The target is MESH1 from birds (Neognathae), a guanosine-3',5'-bis(diphosphate) 3'-pyrophosphohydrolase. The binding site centers on an acidic loop running from V64 to T70 and the helical residues F71, S72 and E73 that follow it. Next to this lies a lysine-rich patch formed by D92, K93, T94 and K97, with K18 and K25 also at the edge of the site.

Target sequence: MGSEAALLLEAADFAARKHKEQRRKDPEGTPFINHPIGVARILAHEAGVTDIVVLQAALLHDTVEDTDTTFSEIEERFGEEVRRVVEEVTDDKTLPKMERKRLQVEHAPGSSPRAKLVKLADKLYNLRDLNRCTPEGWSSERVQEYFRWAAQVVAGLRGTSPPLEEALQRLFEERGLAL

Starting binder, a 73-residue helical miniprotein: QEERNRAAIRALKRMRDAVDDEDDPEHALKEFLELLPEFNARAPTMDSEFREQYERIARFMLRRVREAAEAAQ

The predicted pose of the binder on its target:
Amino acid sequence: MGSEAALLLEAADFAARKHKEQRRKDPEGTPFINHPIGVARILAHEAGVTDIVVLQAALLHDTVEDTDTTFSEIEERFGEEVRRVVEEVTDDKTLPKMERKRLQVEHAPGSSPRAKLVKLADKLYNLRDLNRCTPEGWSSERVQEYFRWAAQVVAGLRGTSPPLEEALQRLFEERGLAL
Amino acid sequence: QEERNRAAIRALKRMRDAVDDEDDPEHALKEFLELLPEFNARAPTMDSEFREQYERIARFMLRRVREAAEAAQ
């Protein structure tokens, strides 16, 4: 028990230091660290996830994509299992944005069960954040397109977490989207 | 030297994200081009994993510079 709490605190501390200067895109510039903590919180509290690898991966899932963190560092500090999940949920930003979005849809059904959990929680967090506050410079149509794309990704993740899928379904229905 | 290499990667990712998010991308591309000689001089001193990240981001940024130049024609 104390060992697992220590593992989570180490991951949270690492992510907080790496994301220190990073902000969300909302008009208030919310500290970015709220996102990985929020994703981990959704997994633990809403989905009942106790798998420490999933929770650590959620806390770390943007560190390689957005910061000076490498996959080797993730593996050294948190182990190969955590690194594998983080790698599965990290985009290749050397590709055009539209191709990255298409690949997320294409890759969703083949993701590991652990990566599917992180992907579902990440989408749920972001869609709730979009409903709370529109990103600076986004039109209502751009928000709707994001929901449409997210629905396609989530369709490939079905069969993973009934609580998360039910919460996502409600958000999509509110936007007039068929699941 | 390691901290300087990490700072270079952080700067590249900031500029990459600005371009990718369409957050004043012309400014980010101009800044990248101004810093490119320093980035190229630094790359050989990076360990392989950092150098791979640097090279991937630099290719992305150069592609976007080319696309911006073509759109202006």

Binder helix 1 lays R6, I9, R10, K13 and R16 along the acidic loop, then presents D17, D20 and D21 to basic target residues. Helix 3 meets the region around target T70 with E49 and F50, and target T94 with R56, F60 and R63. All structures and binding effects here are computed rather than measured, and may be mistaken. Each mutant is built on, and compared with, the best design so far, called the reference.

## Mutant 1

I9Y/D20N/R56G is expected to be a much weaker binder. In the reference, binder I9 rests against target D68, D20 pairs with target R100, and R56 with target D92. The substitutions add bulk at the acidic loop, remove both charges and put a flexible glycine into helix 3. The mutant cannot be placed reliably on the target, so the blame cannot be divided.

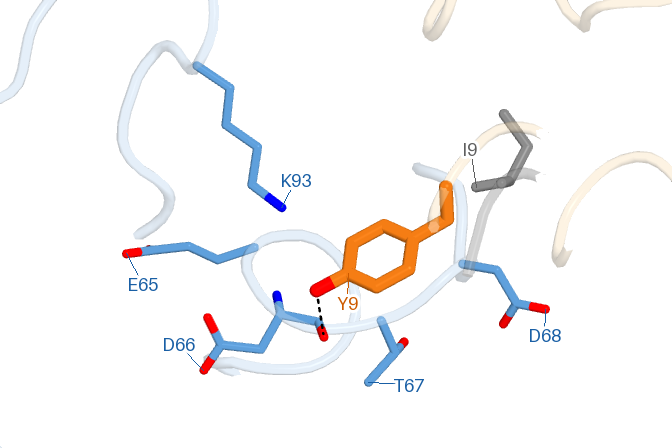
I9Y beside target E65, D66, T67, D68 and K93, with the old side chain gray, the new one orange and target residues blue. These views use one predicted model apiece and draw its polar contacts as dashes; the discussion ignores those that don't recur across predictions.

## Mutant 2

I9N/R10N/D21E scores far below the reference. Binder I9 and R10 both lie against target D68, with R10 forming a salt bridge, and asparagine offers neither the nonpolar surface of one nor the charge of the other. D21E keeps the charge facing target K25 and K97 but extends its reach. With no dependable pose, a weakened hold on D68 is only a plausible explanation.

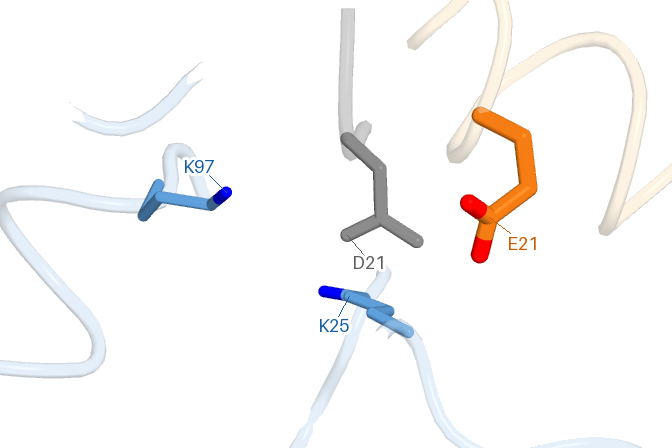
D21E superposed on the reference pose, with target K25 and K97.

## Mutant 3

R63E is predicted to be tolerated, with essentially no change. The arginine's hydrogen bond to the target T94 backbone disappears, and glutamate finds no lasting partner. Binder R6 also loses its salt bridge to target D68. Since even charge reversal makes little difference, position 63 appears peripheral. The reference stays as it is.

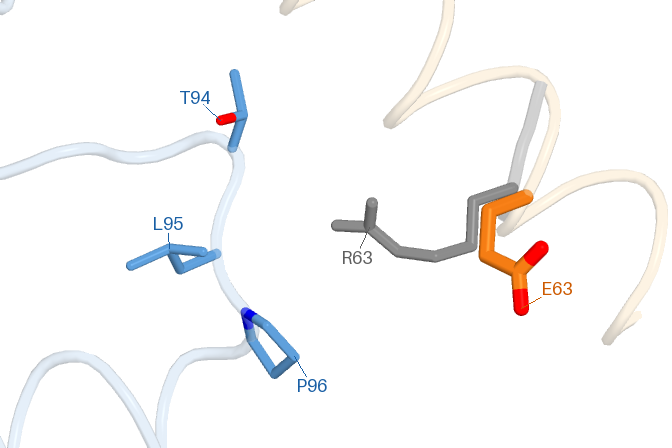
R63E with target T94, L95 and P96.

## Mutant 4

R6K/D21Q/E49N is predicted to be severely damaging. Binder R6 engages target D68 and E73, D21 pairs with target K25 and K97, and E49 hydrogen-bonds to target F71 and S72. Lysine keeps the charge at position 6 but has fewer hydrogen-bond donors, while both amides give up a negative charge. No convincing complex emerges, and any of these changes could be responsible.

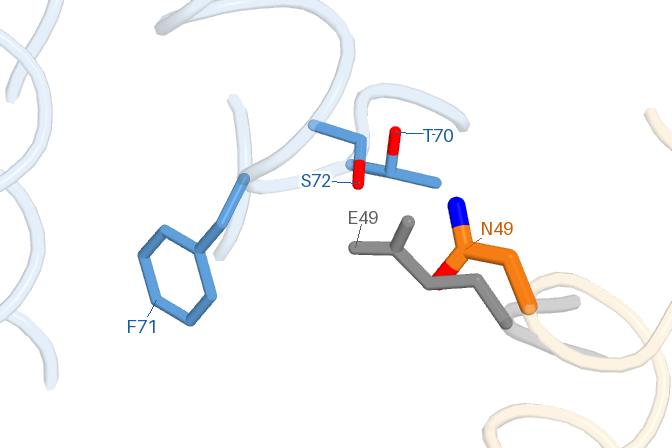
E49N overlaid on the reference pose, with target T70, F71 and S72.

## Mutant 5

R4E is expected to enhance affinity, and becomes the new reference. Neither residue at binder position 4 makes a persistent target contact, and the only change noted elsewhere is that K13 stops packing against target T67. The contacts therefore do not explain the gain. Glutamate near the start of a helix suits the helix dipole, so it may stabilize helix 1.

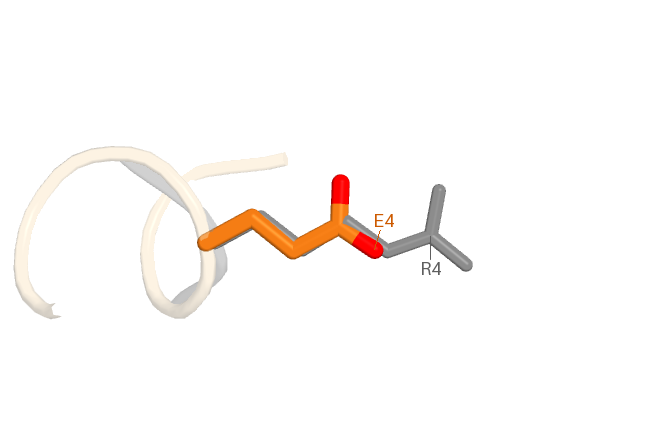
R4E, with no target residue near enough to be drawn.

## Mutant 6

R10W/D20P/I57T scores far below the new reference and yields no trustworthy pose. Tryptophan cannot reproduce the salt bridge from binder R10 to target D68, and proline at position 20 may distort the end of helix 1. I57 only grazes target T94, though threonine could affect the binder's own packing. These effects cannot be separated.

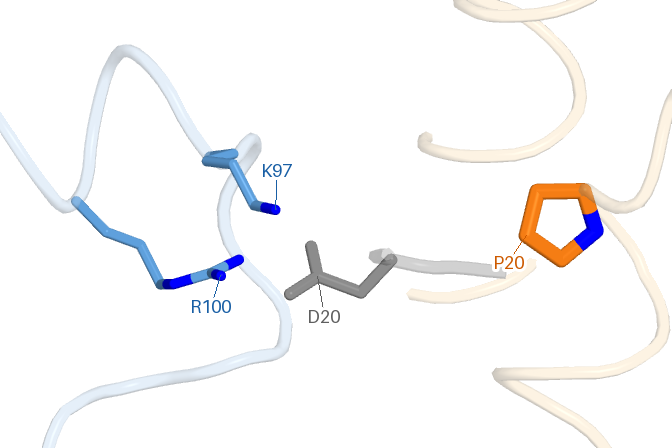
D20P superposed on the reference pose, with target K97 and R100.

## Mutant 7

D20Q leaves predicted affinity about the same. Binder D20 has a salt bridge to target R100 and a backbone hydrogen bond to K97; glutamine instead hydrogen-bonds to the backbone of target K93 and L95. Either the new bonds compensate or the old ones contribute little. A negative charge seems unnecessary here, but the substitution is not carried forward.

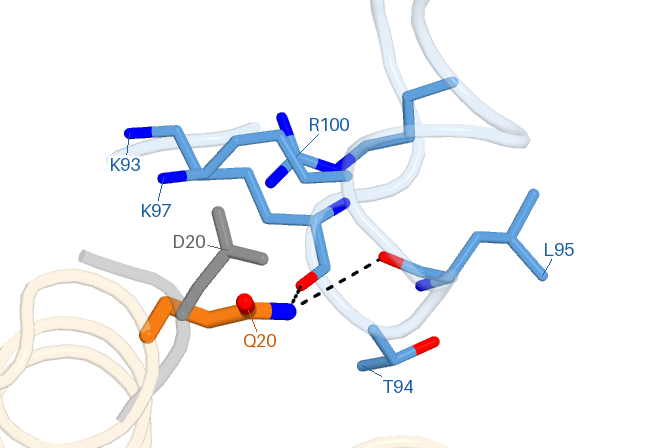
D20Q with target K93, T94, L95, K97 and R100.

## Mutant 8

F60L is expected to reduce affinity. The ring of binder F60 packs against target T94, whereas leucine only brushes K93 and T94. Both side chains are hydrophobic, so the likely difference is the reach and broad face of the ring.

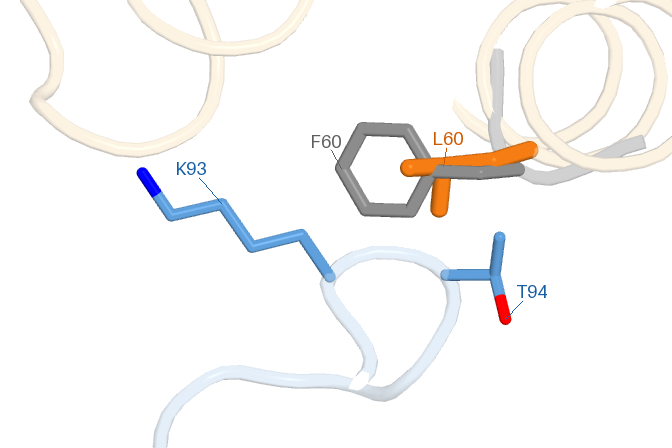
F60L with target K93 and T94.

## Mutant 9

D20G/Y54W/F60L is predicted to be strongly damaging, with no reliable placement on the target. It includes F60L, already unfavorable alone, and removes the side chain that pairs with target R100. Binder Y54 has no regular target contact, but a larger ring could disturb the helical bundle. The further drop cannot be pinned on either added substitution.

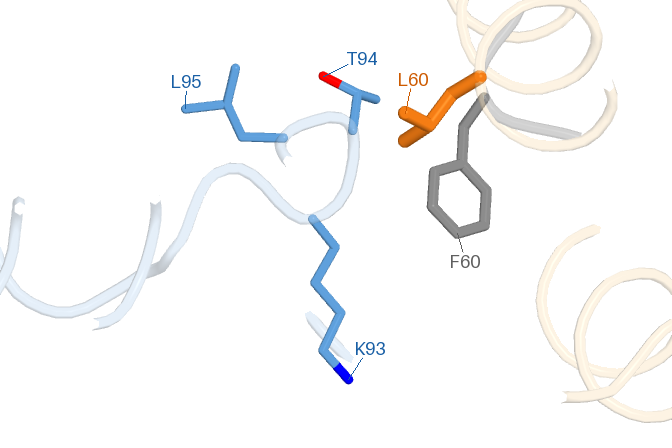
F60L laid onto the reference pose, with target K93, T94 and L95.

## Mutant 10

R6V/F50W/R56F is expected to be a far weaker binder. Replacing the binder arginines with hydrophobic residues removes the partners of target D68, E73 and D92. Tryptophan must also fit where F50 lies against target D68 and T70. Lost charge complementarity and crowding are both possible, but the pose is too uncertain to tell.

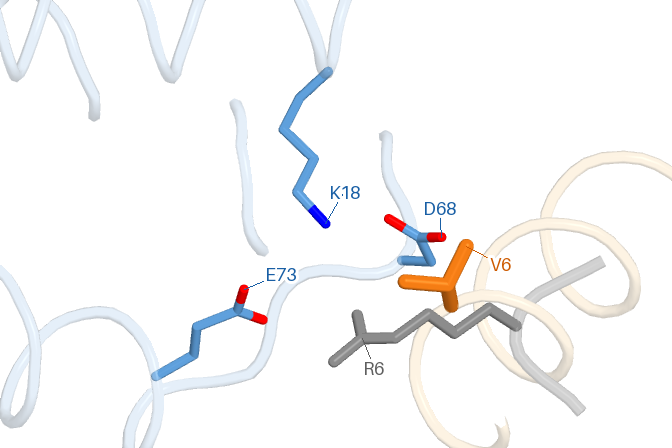
R6V overlaid on the reference pose, with target K18, D68 and E73.

## Mutant 11

D20G/N40D/A58R is predicted to be advantageous, and all three substitutions enter the reference. Glycine gives up the salt bridge to target R100 and only skims K97, while binder positions 40 and 58 make no sustained target contact before or after. The gains appear along the acidic loop: binder K13 now packs against target D66 and T67, and R16 adds a salt bridge to D66.

Helix 1 may be settling more closely onto the loop, although no single substitution can take the credit. The result also shows that glycine at position 20 does not by itself doom a design such as mutant 9.

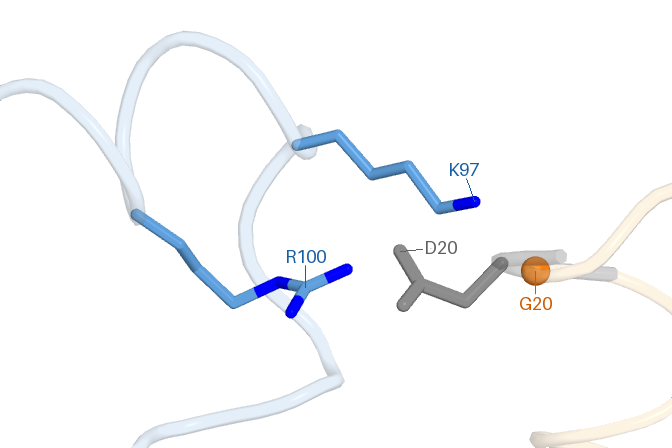
D20G with target K97 and R100.

## Mutant 12

E49Q is expected to reduce affinity sharply. Glutamine still packs against target T70, but loses the hydrogen bonds to the F71 and S72 backbone and the S72 side chain. Those residues begin a target helix, where exposed backbone NH groups favor a carboxylate, which probably explains why a neutral residue of similar size does so poorly.

Elsewhere, binder K13 and R16 lose contacts with target D66, and D21 stops packing against target K25. A regained salt bridge from binder R6 to target D68 does not make up the difference.

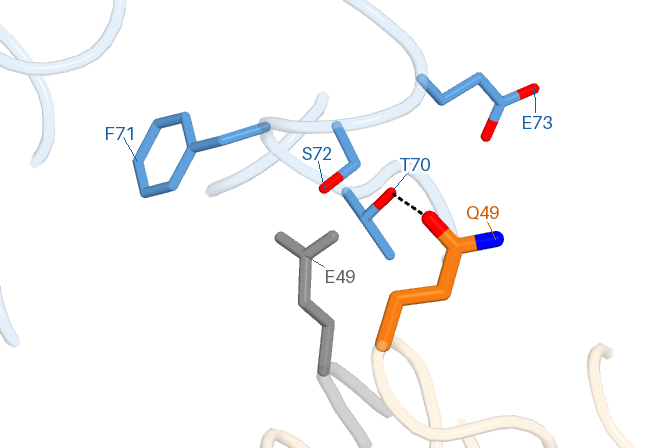
E49Q with target T70, F71, S72 and E73.

## Mutant 13

R6I/R16N/R63M scores far below the reference and has no well-defined pose. Binder R6 pairs with target E73, and R16 with target E65 and D66, so the acidic surface loses positive partners at both ends. R63 hardly reaches target T94 and has already tolerated glutamate. That makes R6I and R16N the likelier causes, though neither is tested alone.

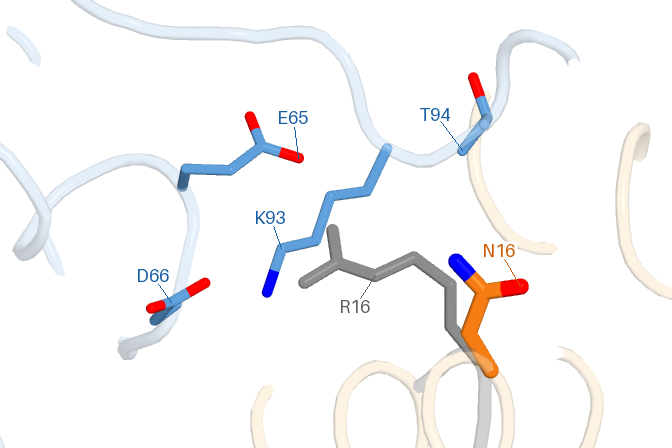
R16N superposed on the reference pose, with target E65, D66, K93 and T94.

## Mutant 14

R10K is expected to be a weaker binder. Lysine still lies against target D68, but the salt bridge is gone despite the conserved charge. Arginine's longer reach and planar guanidinium group probably suit this carboxylate better. Further along helix 1, K13, R16 and D21 lose contacts with target T67, D66 and K25, respectively.

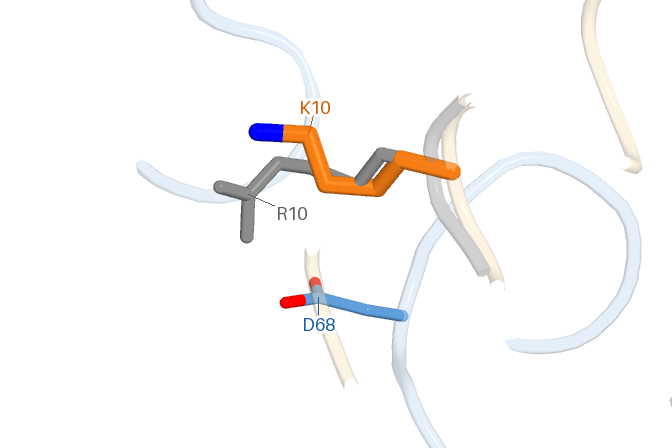
R10K with target D68.

## Mutant 15

R56Q is predicted to be tolerated, scoring about level with the reference, and is not adopted. Binder R56 no longer has its original salt bridge to target D92, and arginine and glutamine alike make only glancing contact with D92 and T94. The bridge from binder R16 to target D66 also disappears, suggesting that its loss alone does not explain mutants 12 and 14.

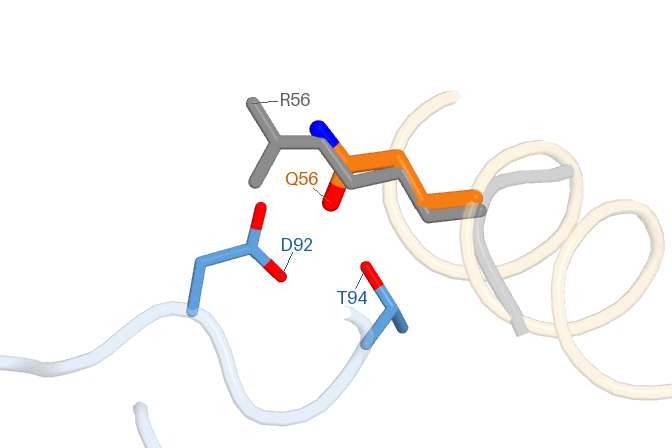
R56Q with target D92 and T94.

## What the target wants

The best design is mutant 11, which carries R4E/D20G/N40D/A58R. It scores far above the starting binder and has a confidently predicted interface, although none of its substituted residues makes a firm target contact.

Final sequence: QEEENRAAIRALKRMRDAVGDEDDPEHALKEFLELLPEFDARAPTMDSEFREQYERIRRFMLRRVREAAEAAQ

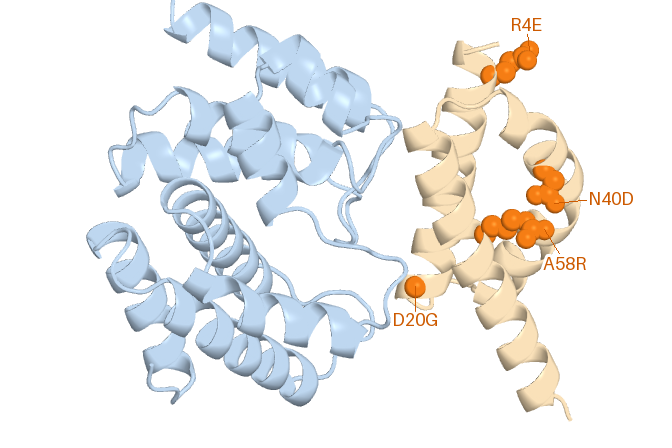
The final complex, with the target pale blue, the binder pale orange and side chains that differ from the start as orange spheres.

The predictions most clearly favor glutamate at binder position 49 to cap the target helix at F71 and S72, arginine at 10 to pair with target D68, and phenylalanine at 60 against target T94. Even conservative replacements score worse at each.

With less direct evidence, they favor keeping binder R6, K13 and R16 as long, basic side chains along the acidic surface, I9 and F50 as packing around target D68, and D17 and D21 as acids facing target K93 and K25. Positions 20, 56 and 63 appear more permissive, and changes away from the interface can help. The changes to avoid are neutralizing E49, shrinking F60 and stripping arginines from the face of helix 1 that meets the acidic loop.